# Replacements in a minibinder against a Knr4/Smi1-like protein

The target was a Knr4/Smi1-like domain-containing protein from Pseudomonadota.

Target sequence: MPFPIEEEYILATEKELNLVFPQSFKNKMLEENGGDVFIAEDYWQIFPFFDQSNQKRKIRTCNHLLHETKLARQWVGFPELAIAIARNGCGDYLIFLPYDHTPQTLSDAVYIWFHGTNEIQQVASDFKQLY

Starting minibinder: MTDREKVDAMGMDILESIDNLKADLEDLEVDEVLEKIQEIQDKILELAEYLKKIGADRYVVILILHELPHFIDTFVIPKVDRELGDDDDDN

Predicted starting complex, target first:
């Protein structure tokens, strides 16, 4: 069961990535930093923001968004500007993509990247649809 | 060393690091466990970077999907909960 997180740790991740996450995603993560969602007939484990408030939180969130995105970007065919926010059991990712015209801002839409085919499929227009 | 032999060596080093951490786990402080986990995460990233460089990603997917997350959930989290308290810790 994920814990709430203080906004300062979300801001630290945004600063490191030089990106702004969708507000609906941040609102959810402030109250529940991680967890599972069911969409596109699969279960997805959401990567947490790294919570550095104490040692227990660091361990519980060490598989954080920044680490997992760096790792995902090493896969052949993973979109270069995608931010990985979740993984299913077979290595596909839920991702955000930046706007073309404002590349520091992630679009509200949620996509799947399929590792086997490199296909990208939009599955929601806004993360709040997955609450 | 061939590209394949290097990939295999890096993969074996990651698995050995997990096994060594498992063997030492109950004797380590939580902050030492975190440092060891982060070292293993760095090794996984290094392997991923190497596989990308040589145009192969098969072994990275196998290692990354299963081993370290499974170890953390199965062994590390229960230790942390025993030593630092469980979910009703309001920290």
């Amino acid at each position: 069961m994920p814990f709430p997180i203080e906004e300062e740790y979300i801001l630290a991740t945004e600063k490191e990535l030089n990106l702004v996450f969708p507000q609906s995603f941040k609102n959810k993560m402030l109250e529940e930093n991680g967890g599972d969602v069911f969409i596109a007939e699969d279960y997805w484990q959401i990567f947490p923001f790294f919570d550095q408030s104490n040692q227990k939180r660091k361990i519980r969130t060490c598989n954080h968004l920044l680490h997992e995105t760096k790792l995902a970007r090493q896969w052949v065919g993973f979109p270069e500007l995608a931010i990985a926010i979740a993984r299913n059991g077979c290595g596909d990712y839920l991702i955000f993509l930046p706007y073309d015209h404002t590349p520091q801002t992630l679009s509200d839409a949620v996509y799947i990247w399929f590792h086997g085919t490199n296909e990208i499929q939009q599955v929601a227009s806004d993360f709040k649809q997955l609450y | 060393m061939t590209d394949r032999e290097k990939v295999d060596a890096m993969g074996m080093d990651i698995l050995e690091s997990i096994d060594n951490l498992k063997a030492d786990l109950e004797d380590l402080e939580v902050d030492e466990v975190l440092e060891k986990i982060q070292e293993i995460q760095d090794k996984i990233l290094e392997l991923a970077e190497y596989l990308k460089k040589i145009g192969a990603d098969r072994y990275v997917v196998i290692l990354i999907l299963h081993e370290l997350p499974h170890f953390i959930d199965t062994f590390v989290i229960p230790k942390v909960d025993r030593e630092l308290g469980d979910d009703d810790d309001d920290n």

All structures and effects described here are model predictions, and none has been checked by experiment.

## A48K + E49R

In the starting design, the first reference, Ala48 and Glu49 of the binder's second helix both rested against target Gln74. Replacing them left predicted affinity about the same. Both new side chains still met Gln74, and Lys48 added packing and a backbone hydrogen bond with target Leu71. Contacts lost elsewhere may have offset that gain.

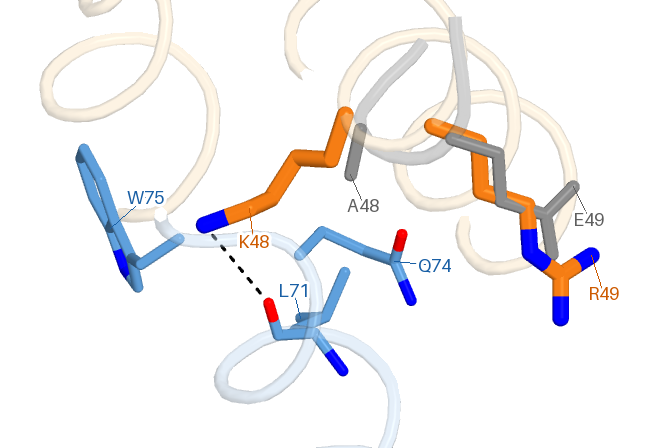
A48K + E49R near target Leu71, Gln74 and Trp75, with old side chains gray, new ones orange and target residues blue. Here and below, any dashes link polar atoms that lie close in one sampled model; some don't hold up in repeat predictions, and the text doesn't count them.

## L34I + Q41F

Further back along that helix, Leu34 packed against target Lys58 and Ile59, while Gln41 lay on target His67 and hydrogen-bonded to the backbone of Cys62. Predicted affinity was much lower. Ile34 kept its partners and Phe41 still met His67, but a phenyl ring cannot supply the hydrogen bond, a plausible source of the loss.

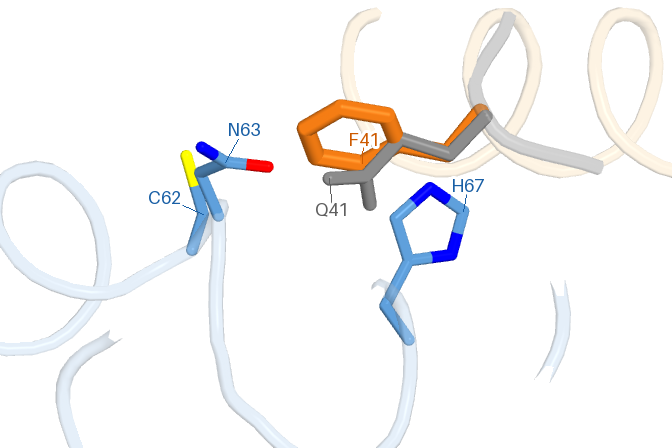
Q41F near target Cys62, Asn63 and His67.

## Q41A + A48S

This candidate replaced binder Gln41, the partner of target Cys62 and His67, along with Ala48, beside target Gln74. It too had a much lower predicted affinity. Ser48 stayed against Gln74, whereas Ala41 lost the hydrogen bond and hardly reached His67. Both candidates lacking Gln41 fared badly, suggesting that its amide mattered, although each carried another replacement.

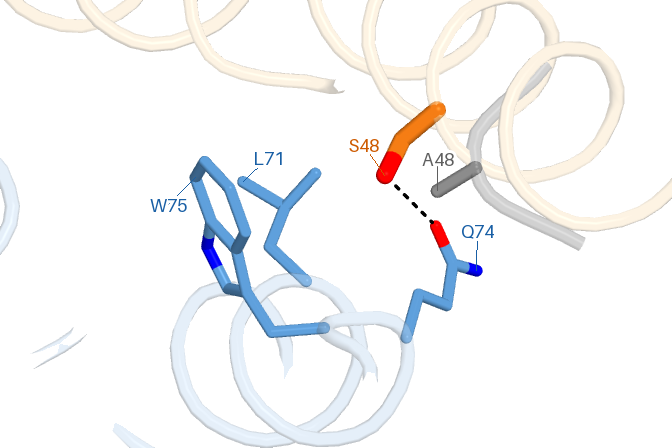
A48S near target Leu71, Gln74 and Trp75.

## K6R + D87S

Lys6, in the binder's first helix, had no lasting target contact, and Asp87 in the tail only brushed target Phe3 and Lys56. There was no appreciable change in predicted affinity. Arg6 remained out of contact and Ser87 grazed Lys56, so little had apparently been gained or lost.

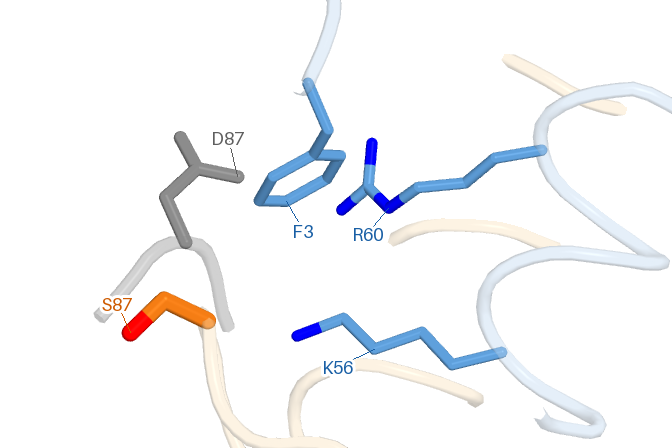
D87S near target Phe3, Lys56 and Arg60.

## D57M + V76I

Binder Asp57 sat in the loop before the third helix without a steady target partner, and binder Val76, within that helix, packed on target Ile59. The pair gave a much lower predicted affinity. Met57 found no partner, Ile76 only skimmed Ile59, and binder Val30 lost its contact with Ile59. The larger isoleucine may have fitted poorly, or removing Asp57 may have unsettled the start of the helix.

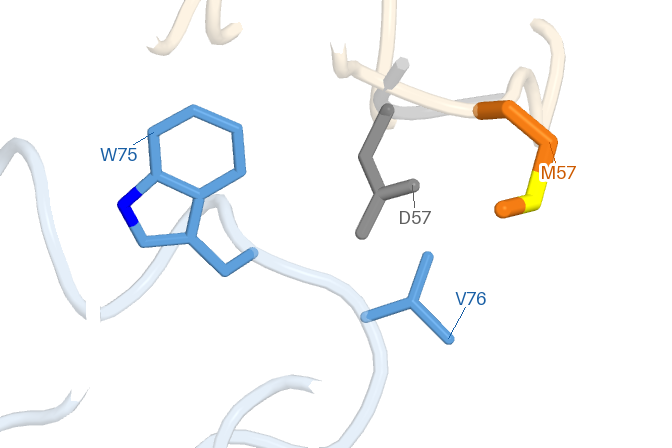
D57M near target Trp75 and Val76.

## L34Q + I77Q

Two hydrophobic binder residues became glutamine: Leu34, against target Lys58 and Ile59, and third-helix Ile77, against target Arg60. Predicted affinity came out lower. The glutamines kept the same neighbors, but polar amides were probably poorer companions for Ile59 and the hydrocarbon stems of lysine and arginine.

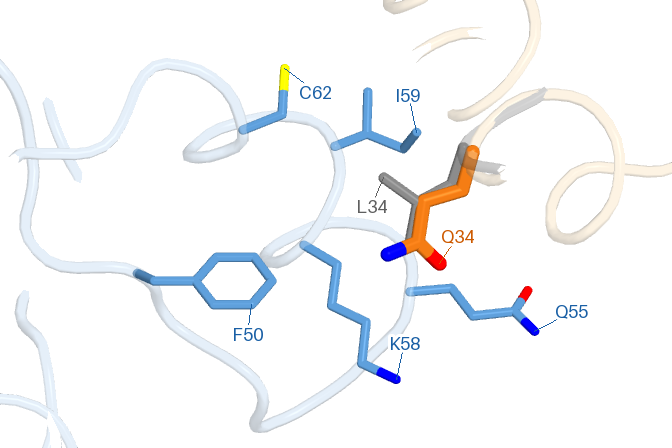
L34Q near target Phe50, Gln55, Lys58, Ile59 and Cys62.

## D31L + D89Q

Asp31, early in the binder's second helix, leaned on target Gln55, and Asp89 in the tail grazed target Lys56. Without these acids, predicted affinity was essentially unchanged. Leu31 made only glancing contact with Gln55, as did Gln89 with target Phe3, suggesting that neither aspartate was essential.

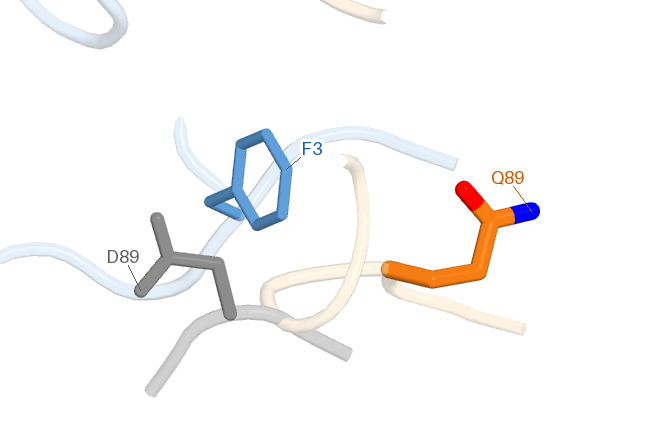
D89Q near target Phe3, with the old binder laid onto the new pose.

## Q38R + I64V

Gln38 of the binder's second helix just reached target Phe50, while Ile64 of the third had no steady target contact. Predicted affinity stayed level with the reference. Arg38 touched Phe50 just as lightly and Val64 made no contact, consistent with both positions being peripheral to the interface.

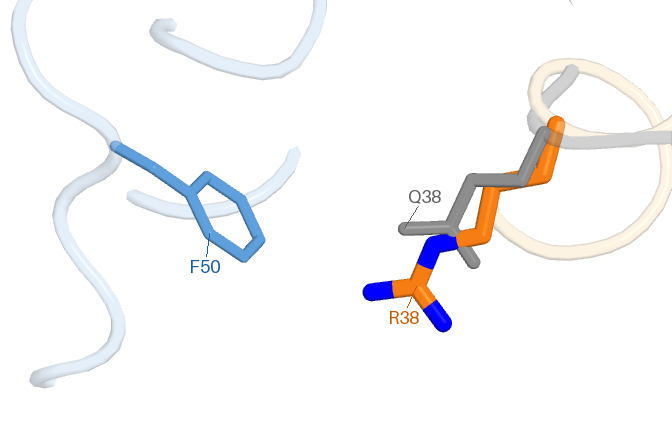
Q38R near target Phe50.

## R58F + D73E

Arg58 and Asp73 both belonged to the binder's third helix, and neither held a steady contact with the target. Predicted affinity was higher, and this candidate became the reference. Phe58 packed against target Trp75 and His115, and binder Ala48 and Leu65 also came to touch Trp75. Covering tryptophan's broad ring with a nonpolar side chain was the likeliest benefit. Glu73 made no lasting contact, though its effect was not isolated.

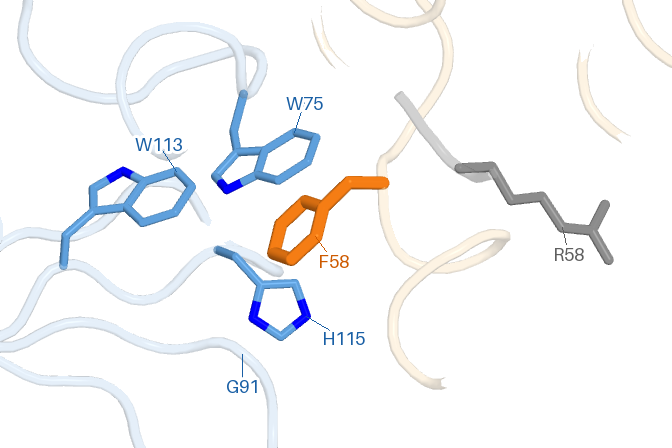
R58F near target Trp75, Gly91, Trp113 and His115.

## L34A + V80Y

Binder Leu34 and third-helix Val80 shared target Ile59, with Leu34 also meeting target Lys58 and Val80 meeting Lys56. Against the new reference, predicted affinity was lower. Ala34 no longer reached Lys58, Tyr80 left Ile59, and some packing around target Trp75 disappeared. Shrinking one side chain while enlarging the other probably spoiled the fit around Ile59.

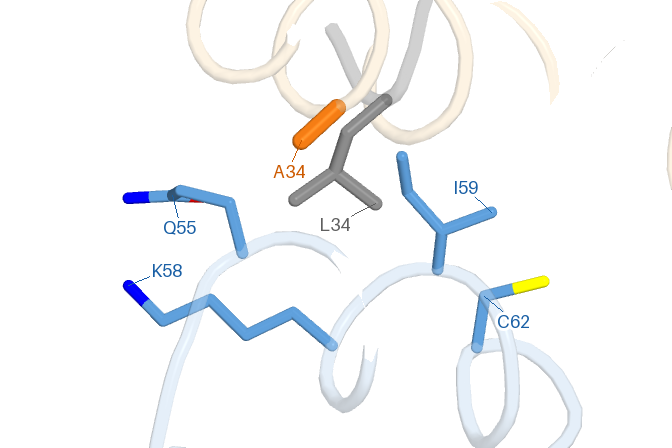
L34A near target Gln55, Lys58, Ile59 and Cys62.

## L51M + D90L

Neither Leu51 in the binder's second helix nor Asp90 near its end had a steady target partner. These replacements made no real difference to predicted affinity. Met51 and Leu90 also stayed out of contact, so the added hydrophobic surface in the tail presumably had nothing to cover.

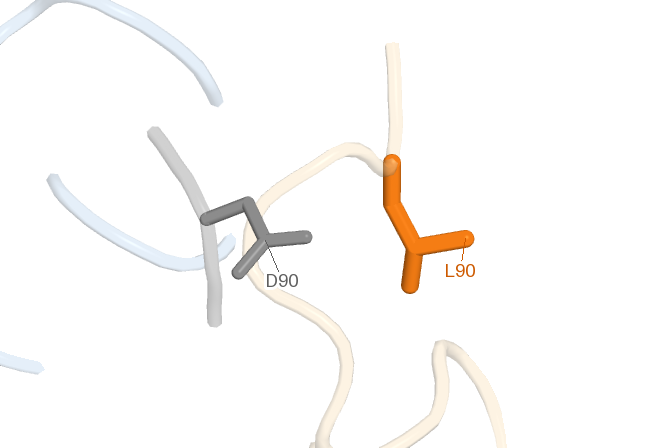
D90L, with the old binder laid onto the new pose and no target residue close enough to draw.

## L45I + F58M

Leu45 of the binder's second helix packed on target Lys70 and Leu71, and Phe58 on target Trp75 and His115. The candidate's predicted affinity roughly matched the reference. Ile45 kept those partners and added target His67, while Met58 lay against Gln74 and Trp75. A flexible nonpolar chain could apparently stand in for the aromatic ring.

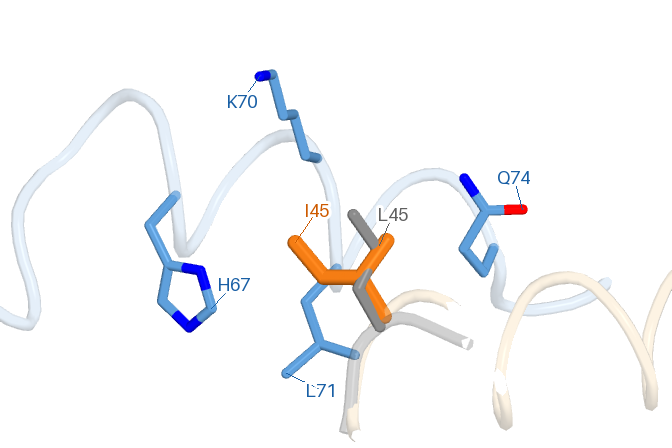
L45I near target His67, Lys70, Leu71 and Gln74.

## K52L + I62V

Lys52, late in the binder's second helix, lay against target Gln74, and third-helix Ile62 brushed target Cys90. A lower predicted affinity resulted. Leu52 packed on target Gln74 and Val76, while Val62 made only faint contacts around Cys90. The contacts gave no clear explanation, though lysine's charged tip may have suited this edge better than leucine.

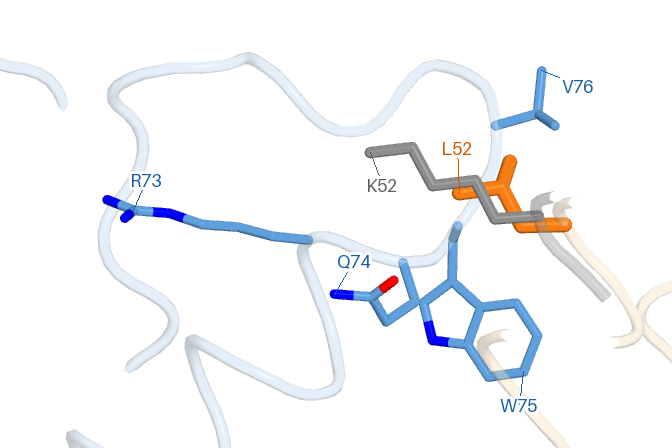
K52L near target Arg73, Gln74, Trp75 and Val76.

## L45M + E49S

Binder Leu45 rested on target Lys70 and Leu71, with Glu49 a turn later beside target Gln74. Predicted affinity hardly moved. Met45 preserved the packing and Ser49 formed a hydrogen bond to Gln74. Such a bond may gain little where water can satisfy the same groups.

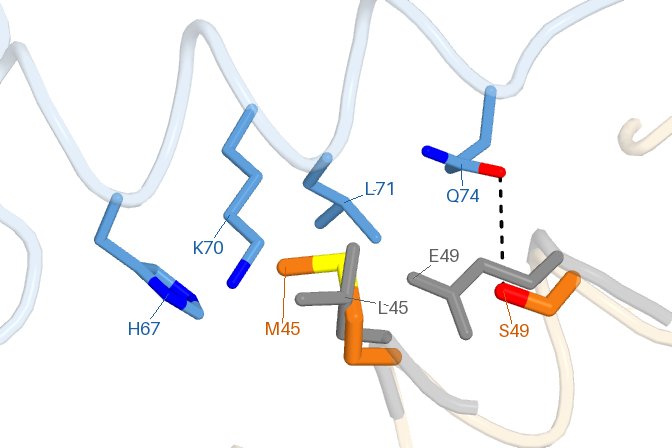
L45M + E49S near target His67, Lys70, Leu71 and Gln74.

## L34F + F58M

This candidate changed binder Leu34, on target Lys58 and Ile59, and Phe58, on target Trp75 and His115. Its predicted affinity was comparable to the reference. Phe34 retained leucine's partners and reached target Phe50, and Met58 again covered Trp75. Position 34 seemed able to accept a larger hydrophobic group, with no evident benefit.

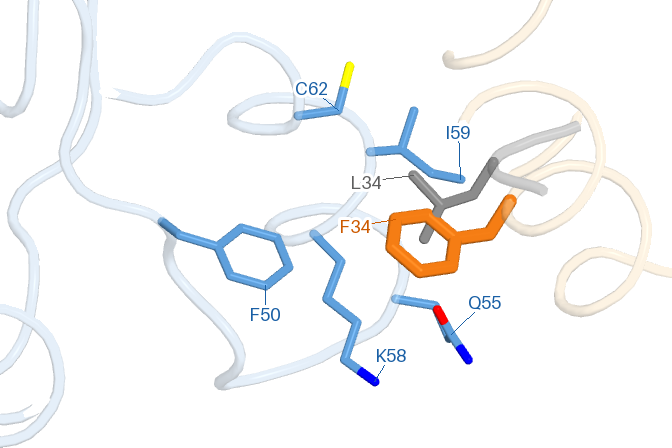
L34F near target Phe50, Gln55, Lys58, Ile59 and Cys62.

## D31E + K52Y

Near opposite ends of the binder's second helix, Asp31 touched target Gln55 and Lys52 touched target Gln74. Predicted affinity was lower with these replacements. Glu31 and Tyr52 kept the same partners, so the contacts did not explain it. Suspicion fell on losing Lys52, since position 31 had tolerated leucine and the other candidate without this lysine had also declined.

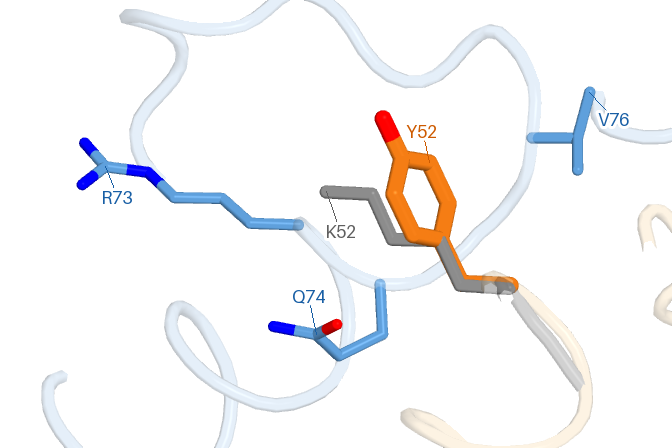
K52Y near target Arg73, Gln74 and Val76.

## L45I + E49K

Binder Leu45, against target Lys70 and Leu71, became isoleucine, and Glu49, beside target Gln74, had its charge reversed. Predicted affinity held steady. Ile45 again added target His67, and Lys49 stayed on Gln74. With arginine, serine and lysine all tolerated, charge seemed unimportant at position 49.

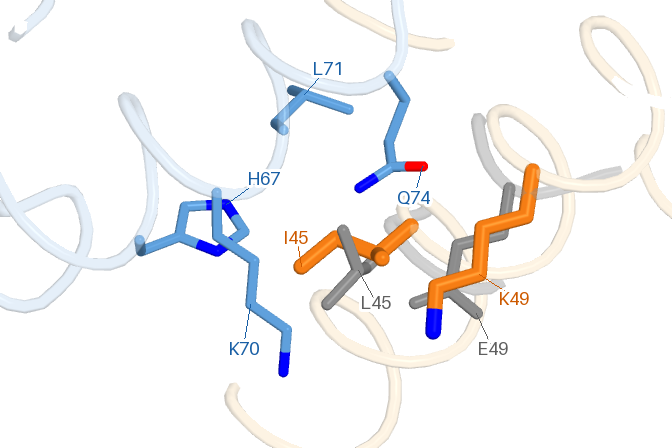
L45I + E49K near target His67, Lys70, Leu71 and Gln74.

## P69D + D87S

Pro69 lay within the binder's third helix and Asp87 in its tail, neither in steady contact with the target. This candidate had a higher predicted affinity and took over as the reference. Asp69 lightly touched target Gln45 and Arg87, and Ser87 grazed target Lys56. Binder Val61 gained packing on target Leu71, and Ile62 on Trp75, while Ala48 and Leu65 left Trp75.

Removing proline, which interrupts helical hydrogen bonding, may have let the helix settle differently, and an acid near Arg87 may have helped. D87S had changed little in an earlier pairing, which pointed toward P69D without proving it.

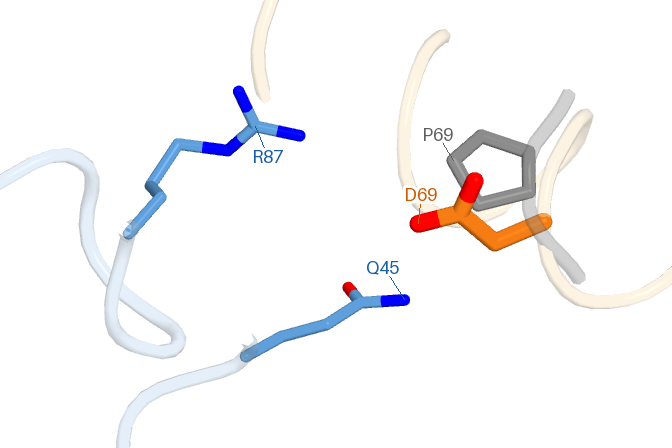
P69D near target Gln45 and Arg87.

## A48L + D88V

In this reference, binder Ala48 packed on target Gln74, and Asp88 in the tail formed a salt bridge with target Arg57. Predicted affinity was much lower. Val88 could not form the bridge and only brushed target Phe3 and Lys56. Leu48 reached target Leu71, but binder Ile44, Val61 and Leu65 all lost contact with it. Either the missing charge pair or crowding by the branched leucine could have been responsible. Length alone seemed an unlikely cause, since lysine had been tolerated at position 48.

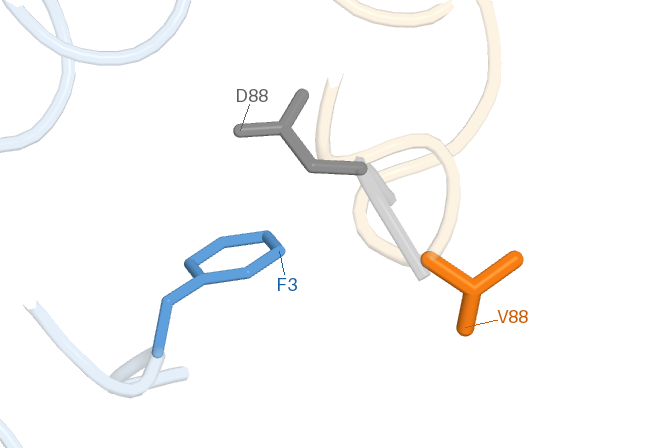
D88V near target Phe3, with the old binder laid onto the new pose.

## The final design and what the target favored

The best design carried R58F + P69D + D73E + D87S. Its predicted affinity was higher than that of the start, and its interface was modelled with confidence.

Final minibinder: MTDREKVDAMGMDILESIDNLKADLEDLEVDEVLEKIQEIQDKILELAEYLKKIGADFYVVILILHELDHFIETFVIPKVDRELGDSDDDN

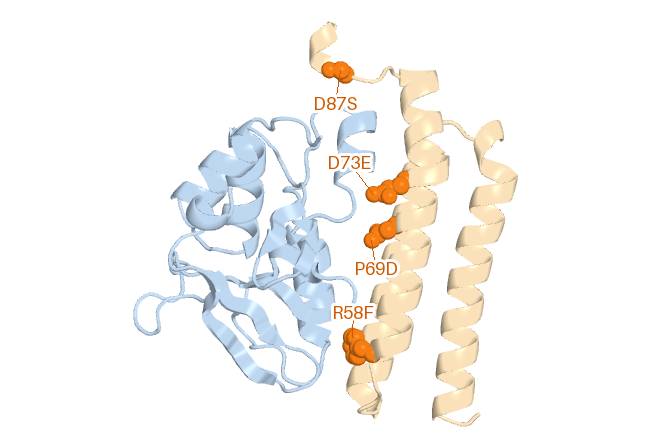
The whole final complex, with the target pale blue, the binder pale orange and side chains that differ from the start as orange spheres.

The predictions favored nonpolar cover for two target patches. Around target Leu71 and Trp75, binder Ile44, Leu45, Phe58, Val61, Ile62 and Leu65 supplied it, with methionine acceptable at 58 and isoleucine or methionine at 45. Around target Ile59 and Arg60, they favored leucine or phenylalanine at binder position 34 and keeping Val76, Ile77 and Val80.

The favored polar residues were binder Gln41, bonded to the backbone of target Cys62, and Lys52, bonded in the final model to the backbone of target Arg73. Binder Asp81 and Asp88 paired with target Arg60 and Arg57, respectively, and aspartate was preferred to proline at position 69, near target Arg87. Binder positions 31, 38 and 49 appeared permissive.

The predictions argued against removing Gln41 or Lys52, putting a small or polar residue at 34, enlarging Val76 or Val80, and combining leucine at 48 with the loss of Asp88. Because replacements always came in pairs, each preference for a single position remained an inference.